A binder for this site has to cover exposed nonpolar side chains while accommodating nearby carboxylates, which are costly to take out of water. The target is a toxin from Hyphomicrobiales, and the site lies mostly on its helices.

Target sequence: MALRLTRQAEQDLDDIYVDSAGQFGLRQAAHYGDSLDACLNLLATHPFMARERTELTGSVRVHAHGSHLVVYEIERGDVVVLRVLHQRCDWEGMI

Starting minibinder, 89 residues: MARRASEAERAIRRALERAYSEEQRERILDRFARLIERLLRAGDEREAPRAIALYMRLRRAFRQGDPDEFLDAAARLGAFFDDDDFDDD

Here is the predicted structure of the unmutated complex.
Amino acid sequence: MALRLTRQAEQDLDDIYVDSAGQFGLRQAAHYGDSLDACLNLLATHPFMARERTELTGSVRVHAHGSHLVVYEIERGDVVVLRVLHQRCDWEGMI
Amino acid sequence: MARRASEAERAIRRALERAYSEEQRERILDRFARLIERLLRAGDEREAPRAIALYMRLRRAFRQGDPDEFLDAAARLGAFFDDDDFDDD
Repeated sequence: MALRLTRQAEQDLDDIYVDSAGQFGLRQAAHYGDSLDACLNLLATHPFMARERTELTGSVRVHAHGSHLVVYEIERGDVVVLRVLHQRCDWEGMI
Repeated sequence: MARRASEAERAIRRALERAYSEEQRERILDRFARLIERLLRAGDEREAPRAIALYMRLRRAFRQGDPDEFLDAAARLGAFFDDDDFDDD
């Protein structure tokens, strides 16, 4: 299966990296970014590991990584990452 | 691993080629990391976000073994810094 990110998901990642670098320095931000990228690749190889969230709009799945949630769907066999959001924000309103 | 010798030799060759190219790419990553840390210490809130985003793209291309994307990201990052920023090896 292929991995794709929406434009909004790409912006979410950029924001995470900038915030992390500002708070913890570039090395810590790079380390977390590496782990998050590995997480996205893991989802691409195991797209059904997170359950479908029928309580949310659409056919979205949510996987936690660190302090963030990866919100994705499966579209024609591809994993499409829709958002990457902080667990403590109102993420359900942002989907 | 139970593979024929010629296939094992090709796998070893590919790994060595990646290692040599990988060392060069690691040096580029380290150089840009130092440059971006200088931007952050200087408090450049206008330019640092884009430089950080490009650096993370560079790291992703490095991990994926995508030399074309790596060179593209490196060129874009290089545009943030002048020649003085690169003369340190």

All structures here are predicted, and every binding outcome is computed from them rather than measured. Each trial mutates the template, meaning the best design so far.

At the start, binder helix 3 lays P49, I52, A53, Y55 and M56 across target D14, Y17, V18, A21, L26, A29 and A30. Further along it, R59, R60 and R63 face target D34 and D37. From binder helix 2, I36 and E37 rest against target L26.

## Trial 1: positions 37, 55 and 63

With E37R, Y55H and R63I, the binder is predicted to grip the target far worse. In the template, E37 and Y55 lie against target L26, while R63 forms salt bridges with target D34 and D37. The variant cannot be placed reliably, and the loss could come from either patch.

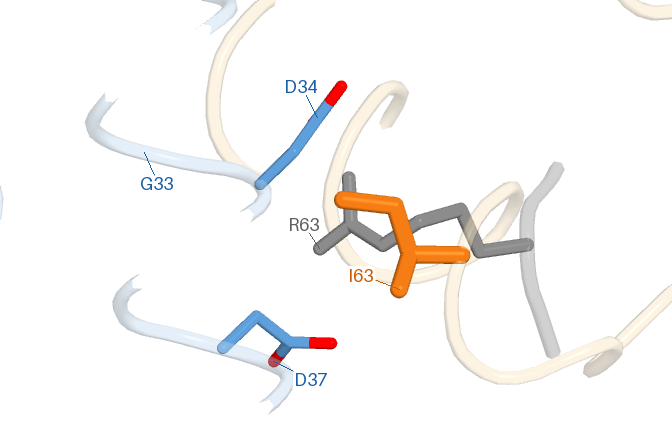
R63I is overlaid on the template's pose near target G33, D34 and D37, with the old side chain gray, the new one orange and target residues blue. Throughout, dashed lines are the polar contacts of just the one model drawn; the text follows the consensus of the predictions, so the two can differ.

## Trial 2: position 60

The expectation is that R60E greatly weakens binding. Binder R60, on helix 3, sits against target D37, and the mutant has no dependable pose. A glutamate here would bring negative charge beside that aspartate, so repulsion is a plausible cause.

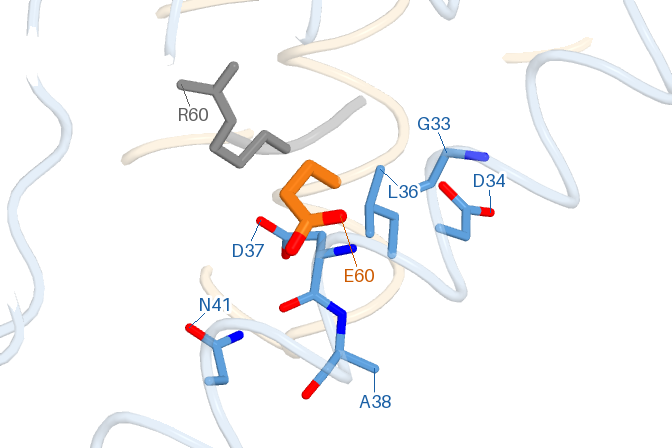
R60E is overlaid on the template's pose near target D34, D37 and N41.

## Trial 3: positions 37, 49 and 63

For E37D, P49K and R63N, predicted affinity is diminished versus the template. The binder's shorter D37 only grazes target L26, K49 keeps the contact with target V18, and N63 replaces the salt bridges to target D34 and D37 with hydrogen bonds. Elsewhere, binder R57 pairs with target D14, and binder I52 leaves target Y17. Thinner nonpolar packing may be the cost, but no mutation is isolated.

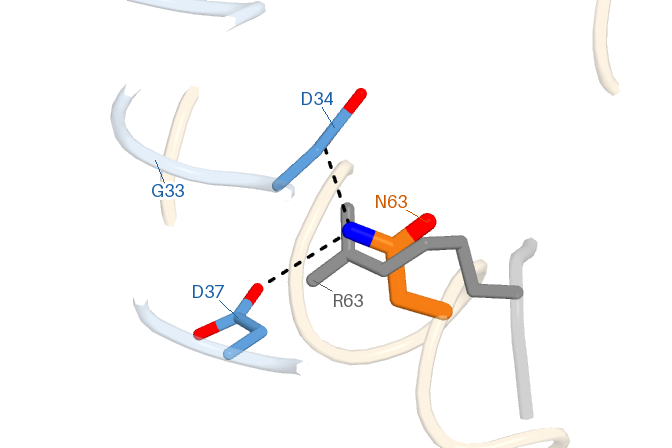
R63N is shown with target G33, D34 and D37.

## Trial 4: positions 40, 55 and 59

Taken as a set, L40W, Y55F and R59M appear to strongly disfavor binding in the model. Binder L40, on helix 2, only brushes target A21, and tryptophan adds considerable bulk there. Binder Y55 loses its hydroxyl beside target L26, and methionine cannot reproduce the salt bridge from R59 to target D34. Without a trustworthy pose, these effects cannot be separated.

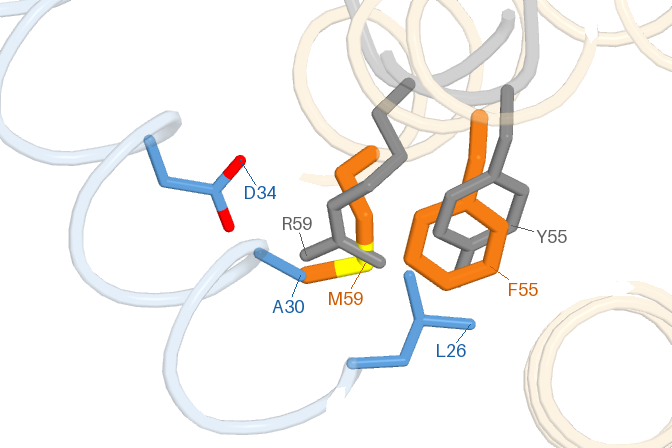
R59M and Y55F are overlaid on the template's pose near target L26, A30 and D34.

## Trial 5: position 36

The thing to know about I36K is that it weakens the predicted interaction. Binder I36 gives target L26 a branched hydrocarbon partner on helix 2. Lysine puts a charged, flexible chain in its place, which probably suits a leucine less well, although the new contacts are uncertain.

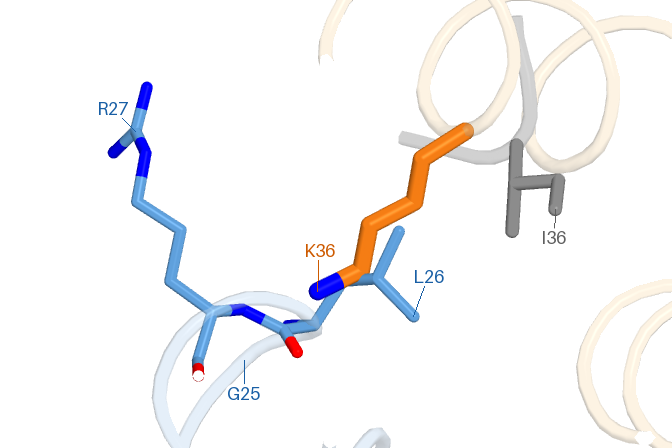
I36K is overlaid on the template's pose near target G25, L26 and R27.

## Trial 6: position 60

With R60N, the modelled grip on the target is far worse. The template's arginine reaches target D37, whereas the variant finds no convincing placement. Asparagine is neutral, so repulsion cannot explain both this result and R60E. Losing arginine's length or positive charge would fit both.

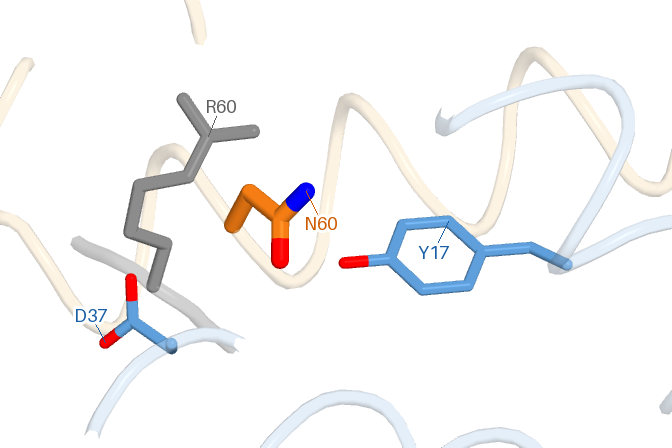
R60N is shown with target Y17 and D37.

## Trial 7: position 40

L40H is expected to weaken binding. Binder L40 makes only glancing contact with target A21, and the mutant's pose is uncertain, so the contacts do not explain the loss. The leucine may help hold helix 2 in place within the binder.

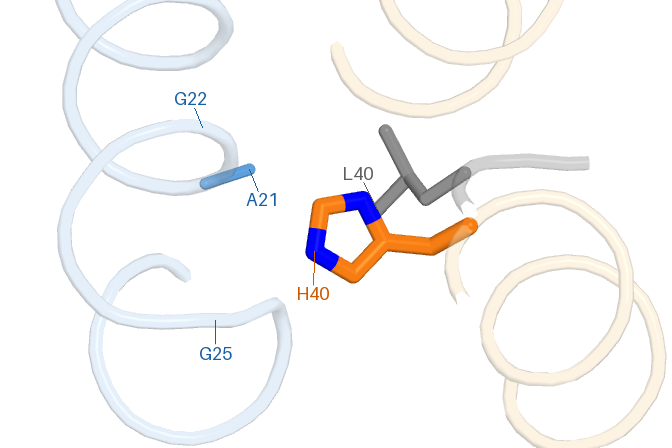
L40H is shown with target A21, G22 and G25.

## Trial 8: positions 59, 60 and 63

For R59K, R60H and R63H, computed affinity falls far below the template's. These mutations replace the helix 3 arginines facing target D34 and D37, and no reliable complex emerges. Lysine keeps the charge but lacks arginine's broad hydrogen-bonding group, while histidine is shorter and mostly neutral. Together they probably leave the aspartates poorly matched.

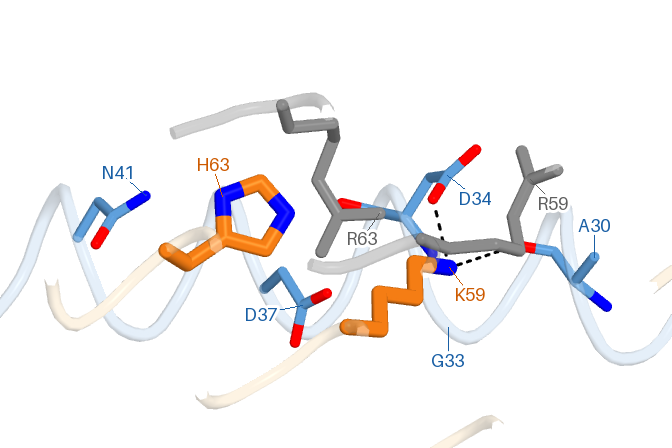
R59K and R63H are shown with target A30, D34, D37 and N41.

## Trial 9: position 63

Taken on its own, R63H appears binding-neutral in the prediction. The salt bridges from binder R63 to target D34 and D37 disappear, but H63 touches D34 and hydrogen-bonds to it. Binder R60 now forms a salt bridge with target D37, which may compensate, and binder M56 trades target A29 for G33. Position 63 therefore seems able to do without arginine. The template is unchanged.

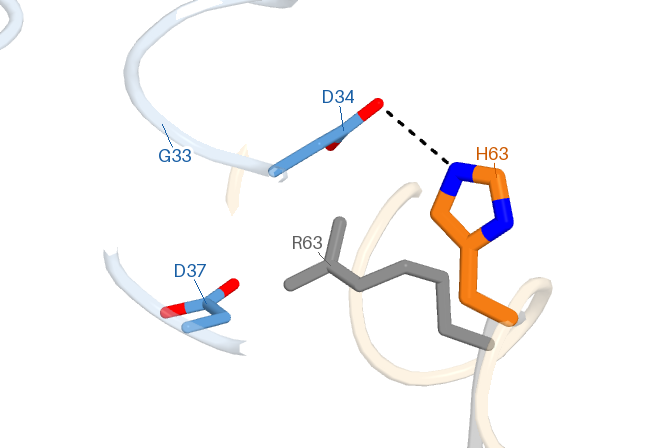
R63H is shown with target G33, D34 and D37.

## Trial 10: position 37

The main point about E37R is that it greatly weakens the modelled interaction. Binder E37 leans on target L26 from helix 2, and the mutant has no clear pose. The next target residue is R27, so reversing the charge may introduce repulsion. This mutation could account for the loss in trial 1, though that does not clear its companions.

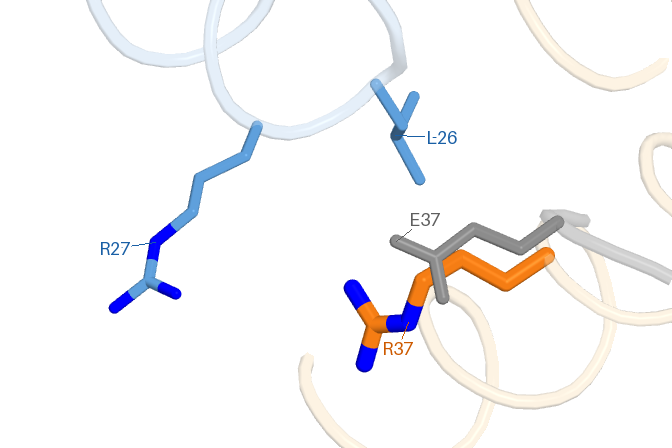
E37R is shown with target L26 and R27.

## Trial 11: positions 36, 59 and 63

With I36M, R59K and R63K, the binder is predicted to hold the target far less well. The changes preserve a nonpolar side chain for target L26 and positive charge for target D34 and D37, yet the variant cannot be docked with confidence. Side-chain shape seems to matter beyond chemical class. R59K also occurs in trial 8, but neither trial isolates it.

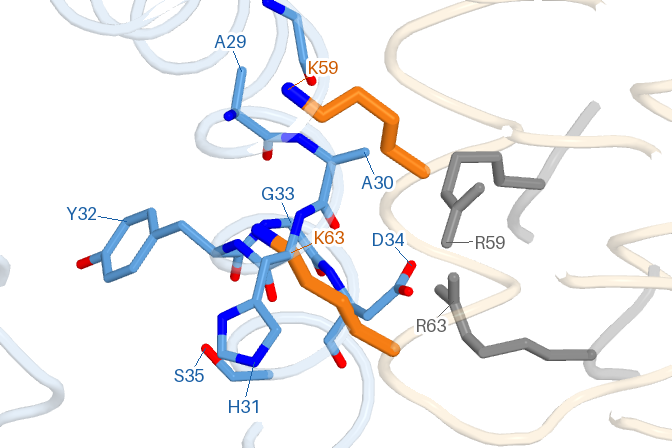
R63K and R59K are overlaid on the template's pose near target A30, G33 and D34.

## Trial 12: positions 36, 60 and 63

The expectation is that I36E, R60S and R63A weaken binding. Binder E36 loses the contact that isoleucine makes with target L26. S60 hydrogen-bonds to target D37, while A63 touches that residue and makes a backbone hydrogen bond to target N41, in place of the R63 salt bridges.

The pose shifts, so binder L39 and L40 meet target L26 as binder E37 leaves it, and R57 pairs with target D14. Binder I52 and M56 lose target Y17 and A29, respectively. The new contacts apparently fail to repay those lost.

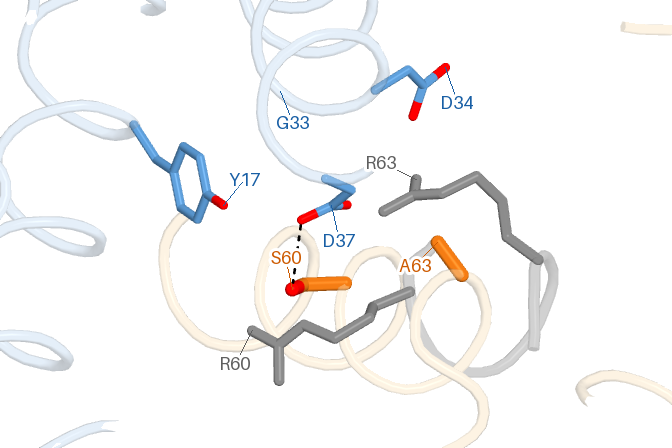
R63A and R60S are shown with target Y17, G33, D34 and D37.

## Trial 13: positions 36, 56 and 63

For I36F, M56F and R63I, predicted affinity is lower than the template's. Binder F36 still meets target L26, and F56 keeps methionine's contacts with target Y17, A29 and A30 while adding G33. I63 gives up the salt bridges and scarcely reaches target D34. The binder shifts, and its R57 pairs with target D14. Either the larger rings or the loss of a polar partner for the aspartates could be responsible.

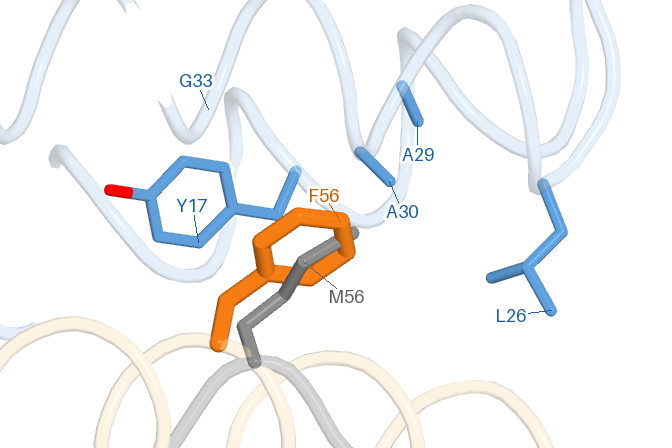
M56F is shown with target Y17, A29, A30 and G33.

## Trial 14: position 56

On its own, M56V appears to strongly disfavor binding in the model. Binder M56 extends from helix 3 to target Y17, A29 and A30 at the center of the site. The mutant has no credible pose, possibly because valine is too short to span that surface and is also less favorable in a helix.

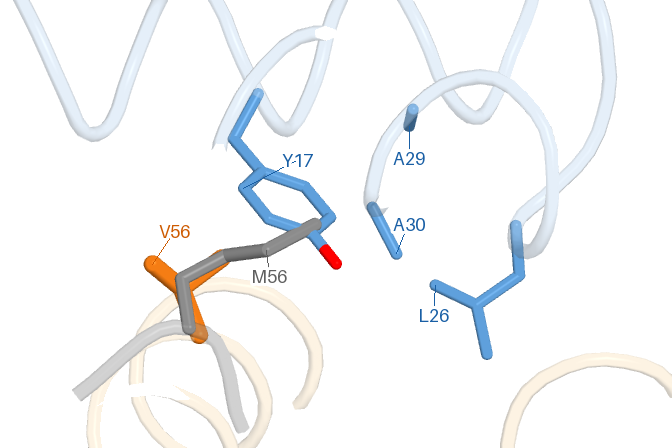
M56V is shown with target Y17, L26, A29 and A30.

## Trial 15: position 53

The thing to know about A53I is that it greatly strengthens the predicted interaction. On binder helix 3, alanine touches only target D14, whereas isoleucine also reaches target V18, probably filling a gap with nonpolar surface. Binder R57 gains a salt bridge to target D14 as well. That bridge also appears in the losing trials 3, 12 and 13, so the added packing is the likelier explanation. A53I is carried into the template.

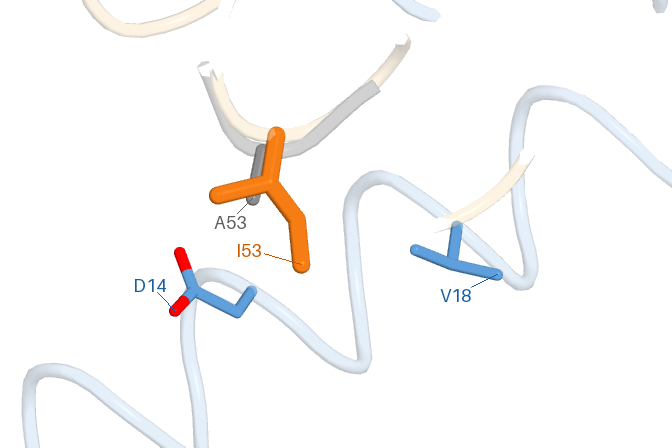
A53I is shown with target D14 and V18.

## Trial 16: position 49

With P49K, the binder's computed grip is worse than that of the A53I template. Proline and lysine both rest on target V18, so the contacts do not account for the difference. Proline's rigidity may help set the start of helix 3, and its ring may be a better neighbor for valine.

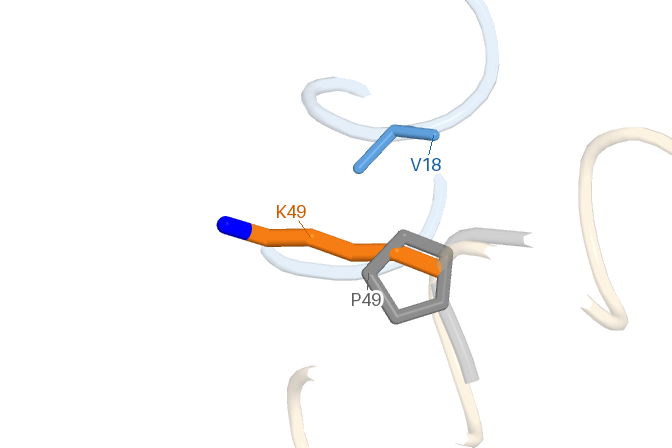
P49K is shown with target V18.

## Trial 17: positions 50, 63 and 64

R50T, R63N and Q64M, all on helix 3, are expected to strengthen binding. In the current template, R63 touches target D34 and forms a salt bridge with target D37. N63 hydrogen-bonds to both and adds a backbone hydrogen bond to target N41. M64 lies against target D37 and N41, where glutamine has no lasting contact, while position 50 has no stable partner before or after.

Binder R57 also gains packing and a salt bridge with target E10, and binder R59 settles against target D34. A longer contact surface may explain the gain, but no single mutation can take the credit. All three join the template.

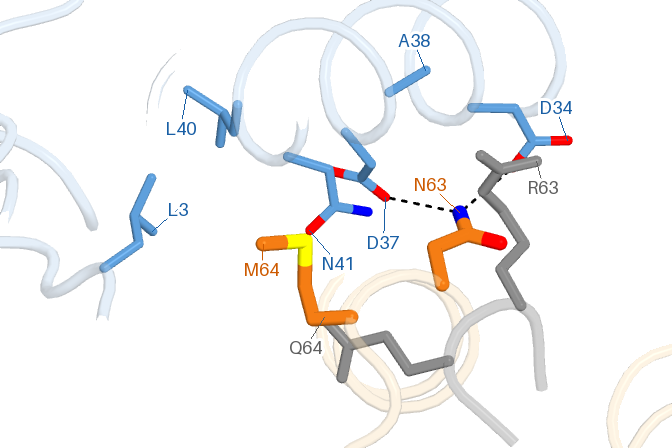
R63N and Q64M are shown with target L3, D34, D37, L40 and N41.

## Trial 18: positions 37, 49 and 51

For E37D, P49K and A51Q, modelled affinity is diminished versus the template. Binder D37 loses hold of target L26, K49 stays on target V18, and position 51 remains without a consistent contact. Binder R60 gains a hydrogen bond to target Y17 but leaves target L5, R59 loses its packing against target D34, and binder E69 comes close to the like-charged target E10. P49K is already unfavorable alone, and the lost packing and possible repulsion may add to its cost. None of these mutations is kept.

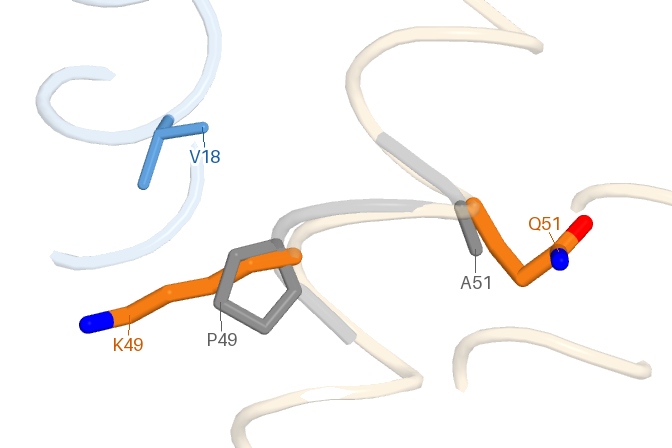
P49K and A51Q are shown with target V18.

## What the target wants

The best design comes from trial 17 and carries R50T, A53I, R63N and Q64M. It is predicted to bind far better than the starting design, with a confidently modelled interface.

Final sequence: MARRASEAERAIRRALERAYSEEQRERILDRFARLIERLLRAGDEREAPTAIILYMRLRRAFNMGDPDEFLDAAARLGAFFDDDDFDDD

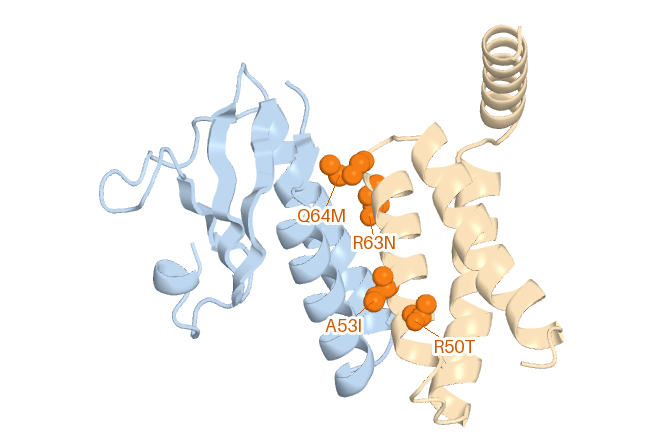
The whole final complex shows the target in pale blue and the binder in pale orange, with side chains that differ from the start as orange spheres.

The predictions favor a helix that presents a nonpolar patch beside basic and hydrogen-bonding side chains. Binder P49, I52 and I53 cover target V18, with isoleucine at 53 giving the clearest single gain. The long, flexible M56 spans target Y17, A29 and A30, while binder I36, E37 and Y55 surround target L26.

For the acidic surface, the predictions favor arginine at binder positions 57, 59 and 60, facing target E10, D14, D34 and D37. Binder position 63 can use a neutral hydrogen-bonding side chain, and asparagine there works in a combination that includes methionine at 64.

The single binder mutations predicted to cost most are shortening M56 to valine, replacing R60 with glutamate or asparagine, and reversing the charge at 37. The predictions also argue against lysine at 36 or 49 and histidine at 40.